# Side-chain swaps in a minibinder against a DUF1488 protein

Target, a DUF1488 domain-containing protein from Hyphomicrobiales (possibly a single domain of it): MIIECFDGGIVRLTEPFDFRNFKLALHADANSETQGWKGITLLDDRDALVSIDLVPTLAGRPDDASWDRRYAEMVAKARQHGWIDAERQAIRAHIERAR

Starting minibinder, 86 residues: PSPAAIAESQALVDLARRKLPQIEREMEQVMGSRELKEAYFLHFAFQLETLKDELQEKYPEMTEEQRRAAERFKRIIERLLRMLEQ

This is the structural model for those sequences.
């Protein structure tokens, strides 16, 4: 799934059924400082933290009964692999910049 | 194993057969640079570890032929993960 970040603090979820991929796509203009996206922390140019509890609240979340269970399973796997920041309760995500 | 379990396992095996060459080609673009390899580590590790976990979870319900394929893909995944970690 892709966490899509836009100017004006807008965050949307795309590819919500791809539990084999977790990345943050930045659509923000390179010449403007990003407004804070709630529940997202930019660690550096390549990695971010995305709040576990943020993702189910995003526009683009499916109204599919199984999605919440499958998302919880993905989070559990990420925790087993050490990709959860315990202090922020967030999933580490690769940053991809759209041009 | 049930017909449904065989079909689900076949879909996973077919996915792995398609995705692993794609992931490997993408990895080749960054493996020449320690900086790029470190920057893209999570991107590749997430996909590879998830696919390995799925293959392991379905393994008990696979046919013998599907298990042989899953074992080959697990070895490929483990090789790719070692490359990321070097």
């Amino acid at each position: 799934m892709i966490i899509e970040c836009f100017d004006g603090g807008i965050v949307r979820l795309t590819e919500p059924f791809d539990f084999r991929n977790f990345k943050l796509a930045l659509h923000a203009d390179a010449n403007s400082e990003t407004q804070g996206w709630k529940g997202i922390t930019l660690l550096d140019d390549r990695d971010a933290l995305v709040s576990i509890d943020l993702v189910p609240t995003l526009a683009g979340r499916p109204d599919d009964a199984s999605w919440d269970r499958r998302y919880a399973e993905m989070v559990a796997k990420a925790r087993q692999h050490g990709w959860i920041d315990a202090e922020r309760q967030a999933i580490r995500a690769h940053i991809e910049r759209a041009r | 194993p049930s017909p449904a379990a065989i079909a689900e396992s076949q879909a996973l095996v077919d996915l792995a057969r398609r995705k692993l060459p794609q992931i490997e080609r993408e990895m080749e673009q960054v493996m020449g640079s320690r900086e790029l390899k470190e920057a893209y580590f999570l991107h590749f590790a997430f996909q590879l570890e998830t696919l390995k976990d799925e293959l392991q979870e379905k393994y008990p319900e696979m046919t013998e032929e599907q298990r042989r394929a899953a074992e080959r893909f697990k070895r490929i995944i483990e090789r790719l993960l070692r490359m990321l970690e070097q």

The target site combined strand residues (N21, F22, R92, A93, H94), helix residues (M74, K77, A78, H81) and loop residues (R20, R46, W83), presenting both aromatic rings and positive charges. The binder met it mainly through helix 2, with L15 contributing from helix 1.

All structures and binding effects described here were computed, not measured. Each step made one or two swaps in the parent sequence, meaning the best binder up to that point.

## 1. Positions 42 and 49

Swapping L to M at position 42 and E to F at position 49 was predicted to be harmless, with no clear gain. On helix 2, methionine kept leucine's contacts with target W83 and R92 but lost A93, while phenylalanine lay against target H81 and W83 as glutamate had. The parent sequence was retained.

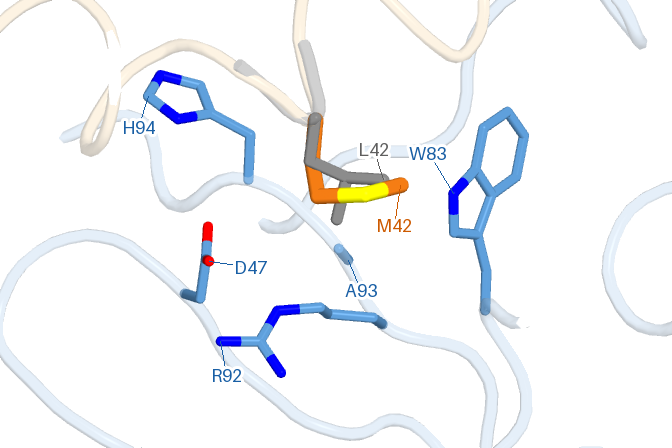
L to M at position 42 near target W83, R92 and A93, with the old side chain gray, the new one orange and target residues blue. Throughout, dashed lines are the polar contacts of just the one model drawn; some don't hold up in repeat predictions, and the text doesn't count them.

## 2. Position 51

With L to Y at position 51, predicted affinity was much lower. This helix 2 leucine had only grazed target R20, and the variant could not be placed reliably. The larger ring may have fitted poorly among its existing neighbours.

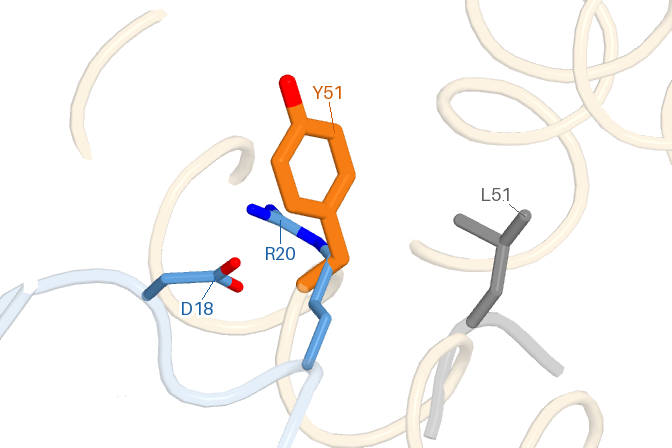
L to Y at position 51, overlaid on the parent pose beside target D18 and R20.

## 3. Positions 40 and 46

The pair Y to H at position 40 and F to I at position 46 scored far below the parent sequence. Binder Y40 had rested on target H94, and binder F46 had nestled among target R20, N21, F22, M74 and W83. No dependable complex emerged, and altering either helix 2 aromatic could have been responsible.

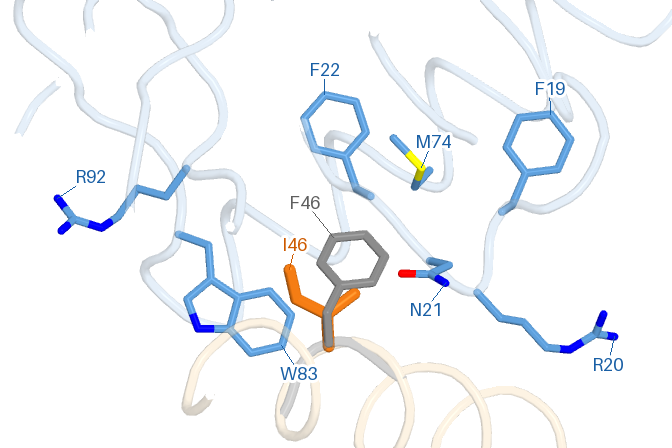
F to I at position 46, overlaid on the parent pose among target R20, N21, F22, M74 and W83.

## 4. Position 49

Changing E to T at position 49 was predicted to be harmful. Both residues touched target H81 and W83, so the contacts did not explain the decline. A short, beta-branched side chain may cover those rings less well or suit the helix less.

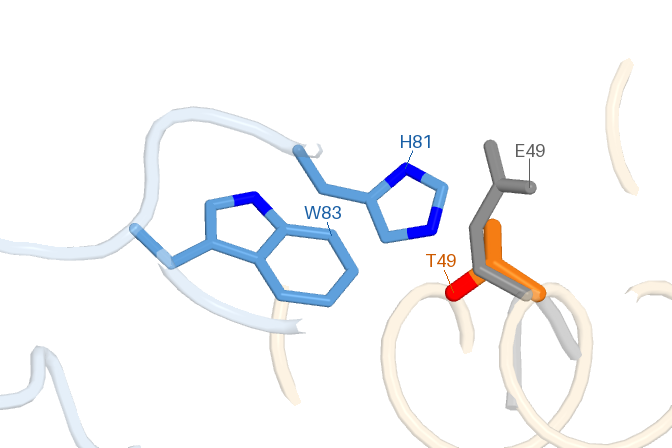
E to T at position 49 beside target H81 and W83.

## 5. Position 40

After Y to D at position 40, the modelled interface deteriorated sharply. Tyrosine had leaned on target H94, whereas the aspartate variant had no trustworthy placement. A small charged group probably could not replace the broad ring surface.

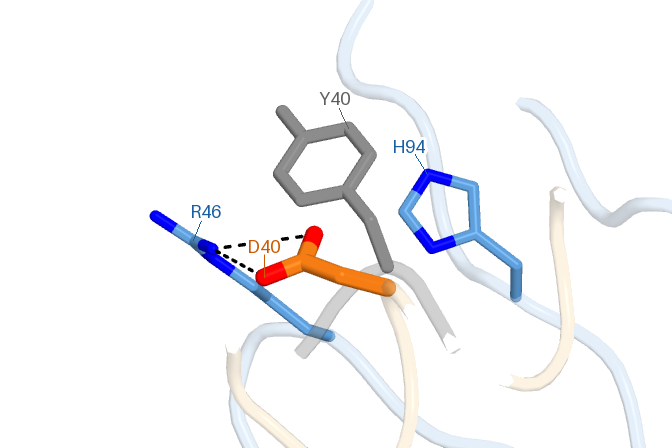
Y to D at position 40 near target R46 and H94.

## 6. Positions 12 and 40

Combining L to Y at position 12 with Y to E at position 40 gave much lower predicted affinity. Binder L12, on helix 1, had only brushed target R20, and the variant's binding geometry was uncertain. Losing the ring against target H94 would fit step 5, though either swap could have contributed.

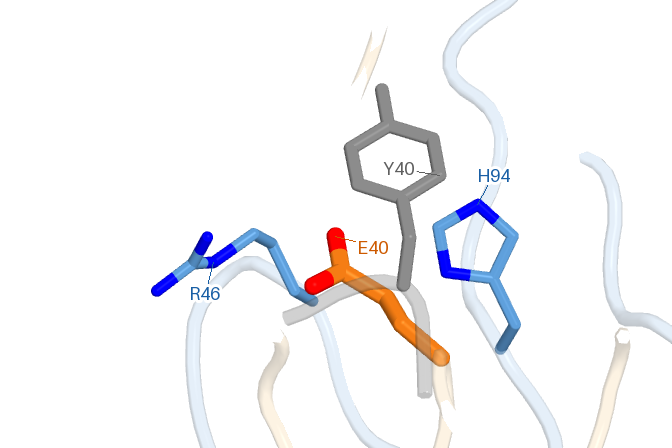
Y to E at position 40 near target R46 and H94.

## 7. Position 53

The swap of D to R at position 53 was predicted to be very harmful. This helix 2 aspartate had touched target K77 and hydrogen-bonded to H81. No reliable arrangement remained, plausibly because arginine brought bulk and positive charge next to the lysine.

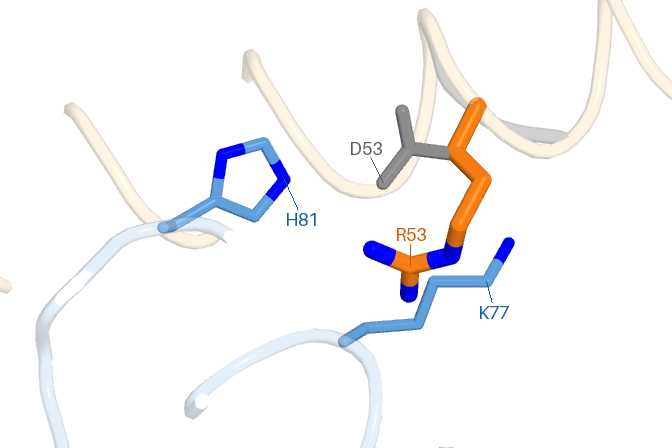
D to R at position 53, overlaid on the parent pose by target K77 and H81.

## 8. Positions 39 and 46

A variant with A to L at position 39 and F to Q at position 46 scored far below the parent sequence. Its placement was unresolved. Leucine may have crowded target R46, where alanine had sat, or polar glutamine may have matched target F22, M74 and W83 poorly.

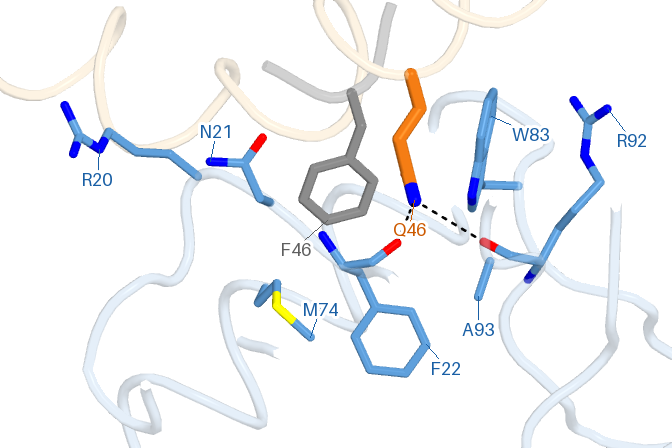
F to Q at position 46 among target F22, M74 and W83.

## 9. Position 45

Predicted affinity was far lower with A to W at position 45. The helix 2 alanine had sat against target W83, and the variant found no convincing fit. There was probably too little room for another indole ring.

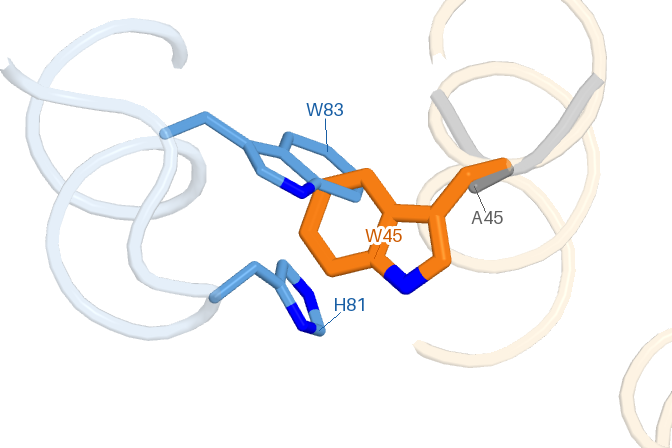
A to W at position 45, overlaid on the parent pose near target H81 and W83.

## 10. Positions 36 and 49

With L to Y at position 36 and E to T at position 49, the modelled interface deteriorated greatly. Leucine's faint contact from helix 2 to target R46 gave way to no consistent contact, while threonine still met target H81 and W83. The decline exceeded that of step 4, suggesting an added cost from tyrosine that the contacts hardly explained.

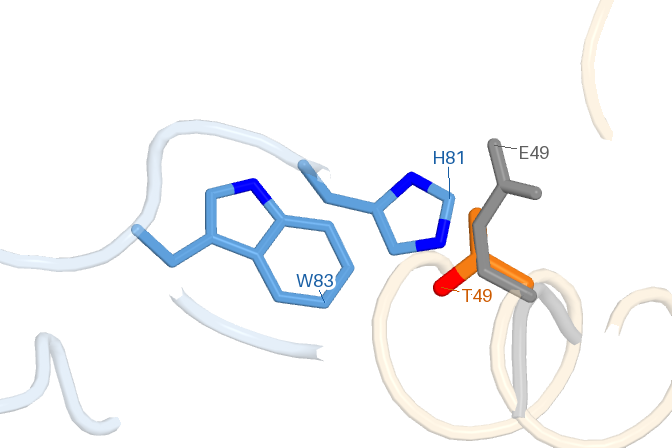
E to T at position 49 with target H81 and W83.

## 11. Positions 40 and 45

Together, Y to S at position 40 and A to M at position 45 were predicted to be very harmful. Their respective contacts with target H94 and W83 both became marginal. Serine may have been too small and methionine too large, but their effects were not separated.

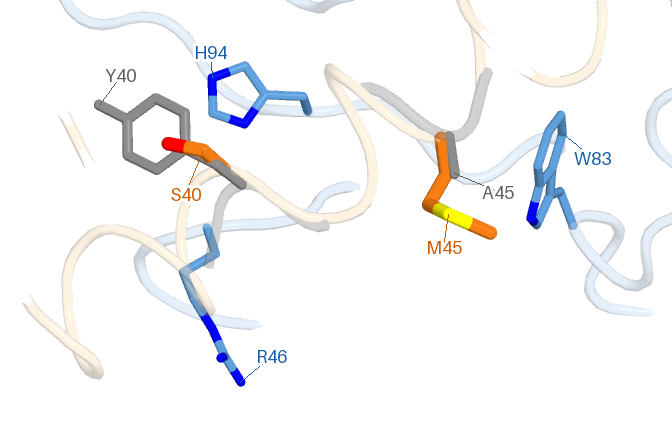
Y to S at position 40 and A to M at position 45, with target R46, W83 and H94.

## 12. Positions 39 and 53

Swapping A to E at position 39 and D to Q at position 53 lowered predicted affinity. Glutamate stayed against target R46 and gained a backbone hydrogen bond to H94. Glutamine kept the target K77 and H81 contacts and added a hydrogen bond to Q80. These gains left the decline unexplained, although losing the negative charge near target K77 may have mattered.

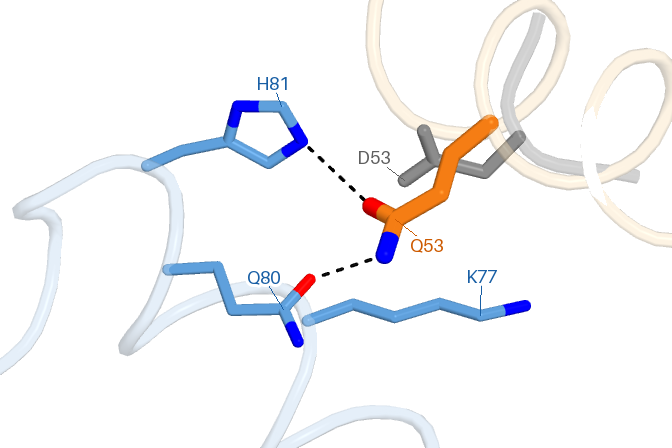
D to Q at position 53 with target K77, Q80 and H81.

## 13. Positions 42 and 47

The combination of L to D at position 42 and Q to E at position 47 scored far below the parent sequence. Leucine had covered target W83, R92 and A93, and glutamine had met target N21. The variant lacked a credible placement, perhaps because burying a carboxylate in leucine's place is costly, though glutamate could also have contributed.

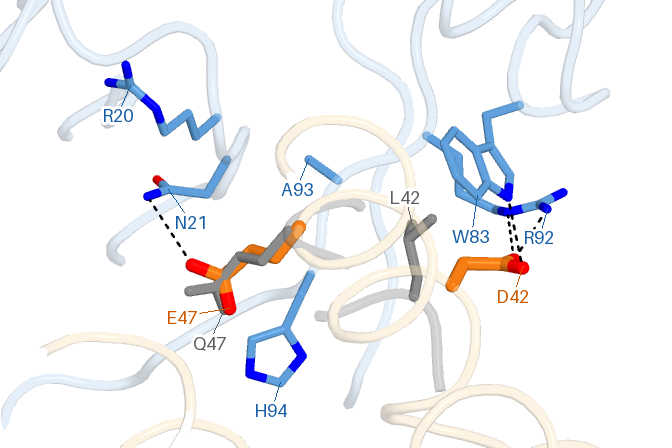
L to D at position 42 and Q to E at position 47, near target N21, W83, R92 and A93.

## 14. Position 47

The modelled interface deteriorated with Q to W at position 47. This helix 2 side chain traded its contact with target N21 for one with R20, suggesting that the smaller, polar amide suited the spot better.

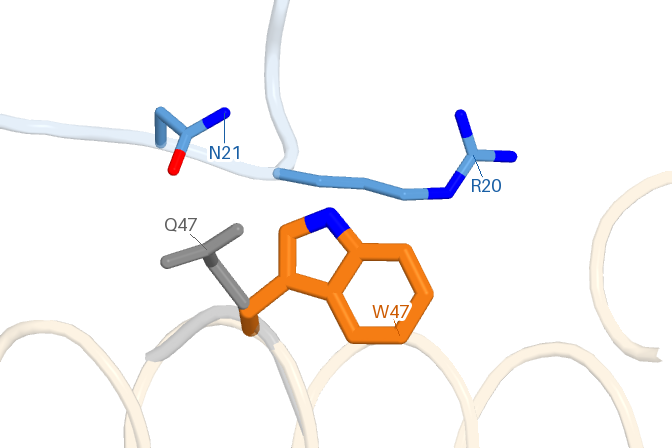
Q to W at position 47 beside target R20 and N21.

## 15. Positions 46 and 49

Predicted affinity was much lower after F to A at position 46 and E to D at position 49. Both swaps shortened side chains that had met target W83, and the resulting complex was uncertain. Removing the phenyl ring probably left a hollow beside target F22 and M74, but neither swap was tried alone.

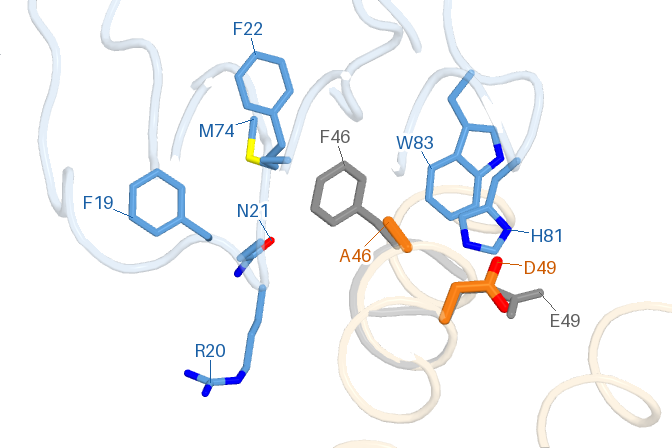
F to A at position 46 and E to D at position 49, overlaid on the parent pose near target F22, M74, H81 and W83.

## 16. Positions 15 and 51

Pairing L to E at position 15 with L to Y at position 51 scored far above the parent sequence, which was still the starting design. The positions exchanged roles at target R20: position 15 withdrew to a glancing contact, while position 51 settled against the arginine.

Tyrosine alone had been predicted to be very harmful in step 2, so its effect depended on position 15. Glutamate may have freed room for the ring while offering a favorable charge nearby, although it was never tried alone. Both swaps were carried forward.

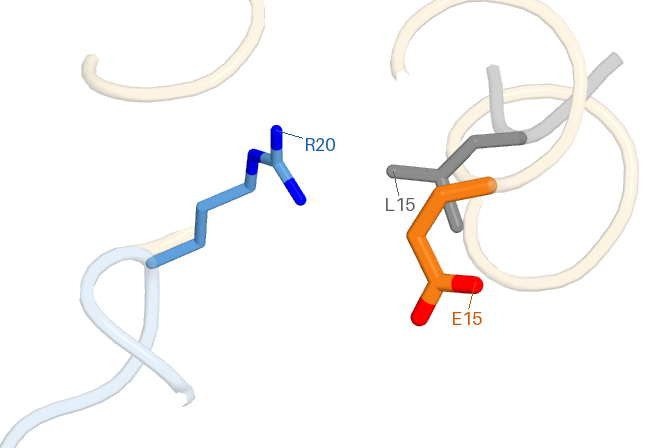
L to E at position 15 beside target R20.

## 17. Position 50

In the new parent sequence, T to M at position 50 was predicted to be helpful. Threonine had touched only target R20, whereas methionine also reached K77, A78 and W83. Its flexible, nonpolar chain probably filled space between helix 2 and the target. Binder E54 lost its packing against target R20 but kept the salt bridge. The swap was retained.

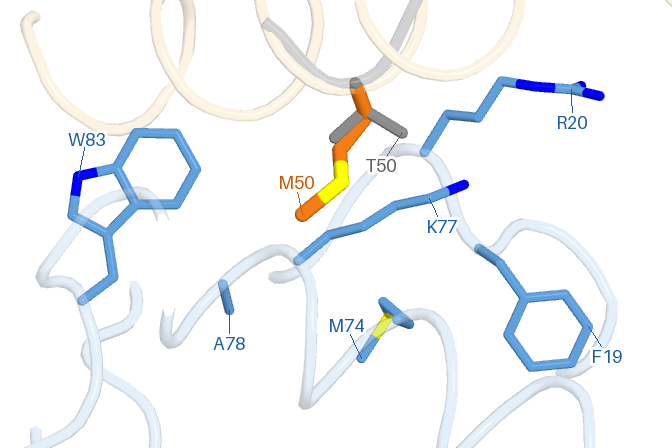
T to M at position 50 among target R20, K77, A78 and W83.

## What the predictions favored

The best design carried L to E at position 15, T to M at position 50 and L to Y at position 51. It scored far above the start, with a confidently modelled interface.

Final sequence: PSPAAIAESQALVDEARRKLPQIEREMEQVMGSRELKEAYFLHFAFQLEMYKDELQEKYPEMTEEQRRAAERFKRIIERLLRMLEQ

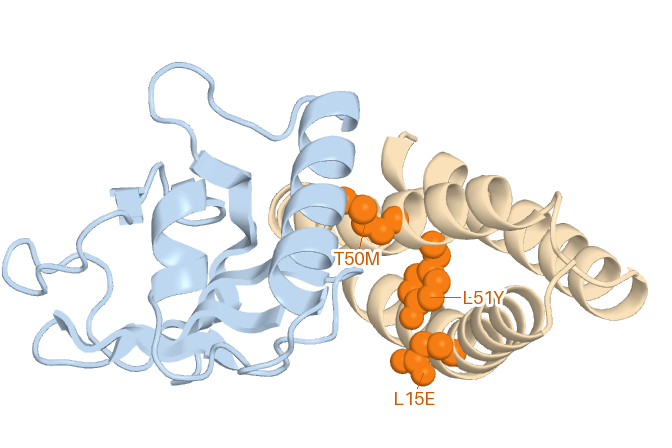
The final complex, with the target pale blue, the binder pale orange and side chains that differ from the start as orange spheres.

The predictions favored a largely nonpolar face on binder helix 2: F46 among target F22, M74 and W83, Y40 against target H94, leucine or possibly methionine at 42, a small alanine at 45 and a long methionine at 50. Tyrosine at 51 suited target R20 when accompanied by glutamate at 15. Around this face, the best model kept binder Q47 beside target N21, acidic D53 and E57 near target K77, and E54 paired with target R20, although positions 54 and 57 were never varied. Position 49 appeared to accept glutamate or phenylalanine.

Single swaps argued against aspartate at 40, tryptophan at 45 or 47, threonine at 49, arginine at 53, and tyrosine at 51 with leucine still at 15. Paired swaps suggested, less directly, avoiding tyrosine at 36, aspartate at 42 and loss of the ring at 46.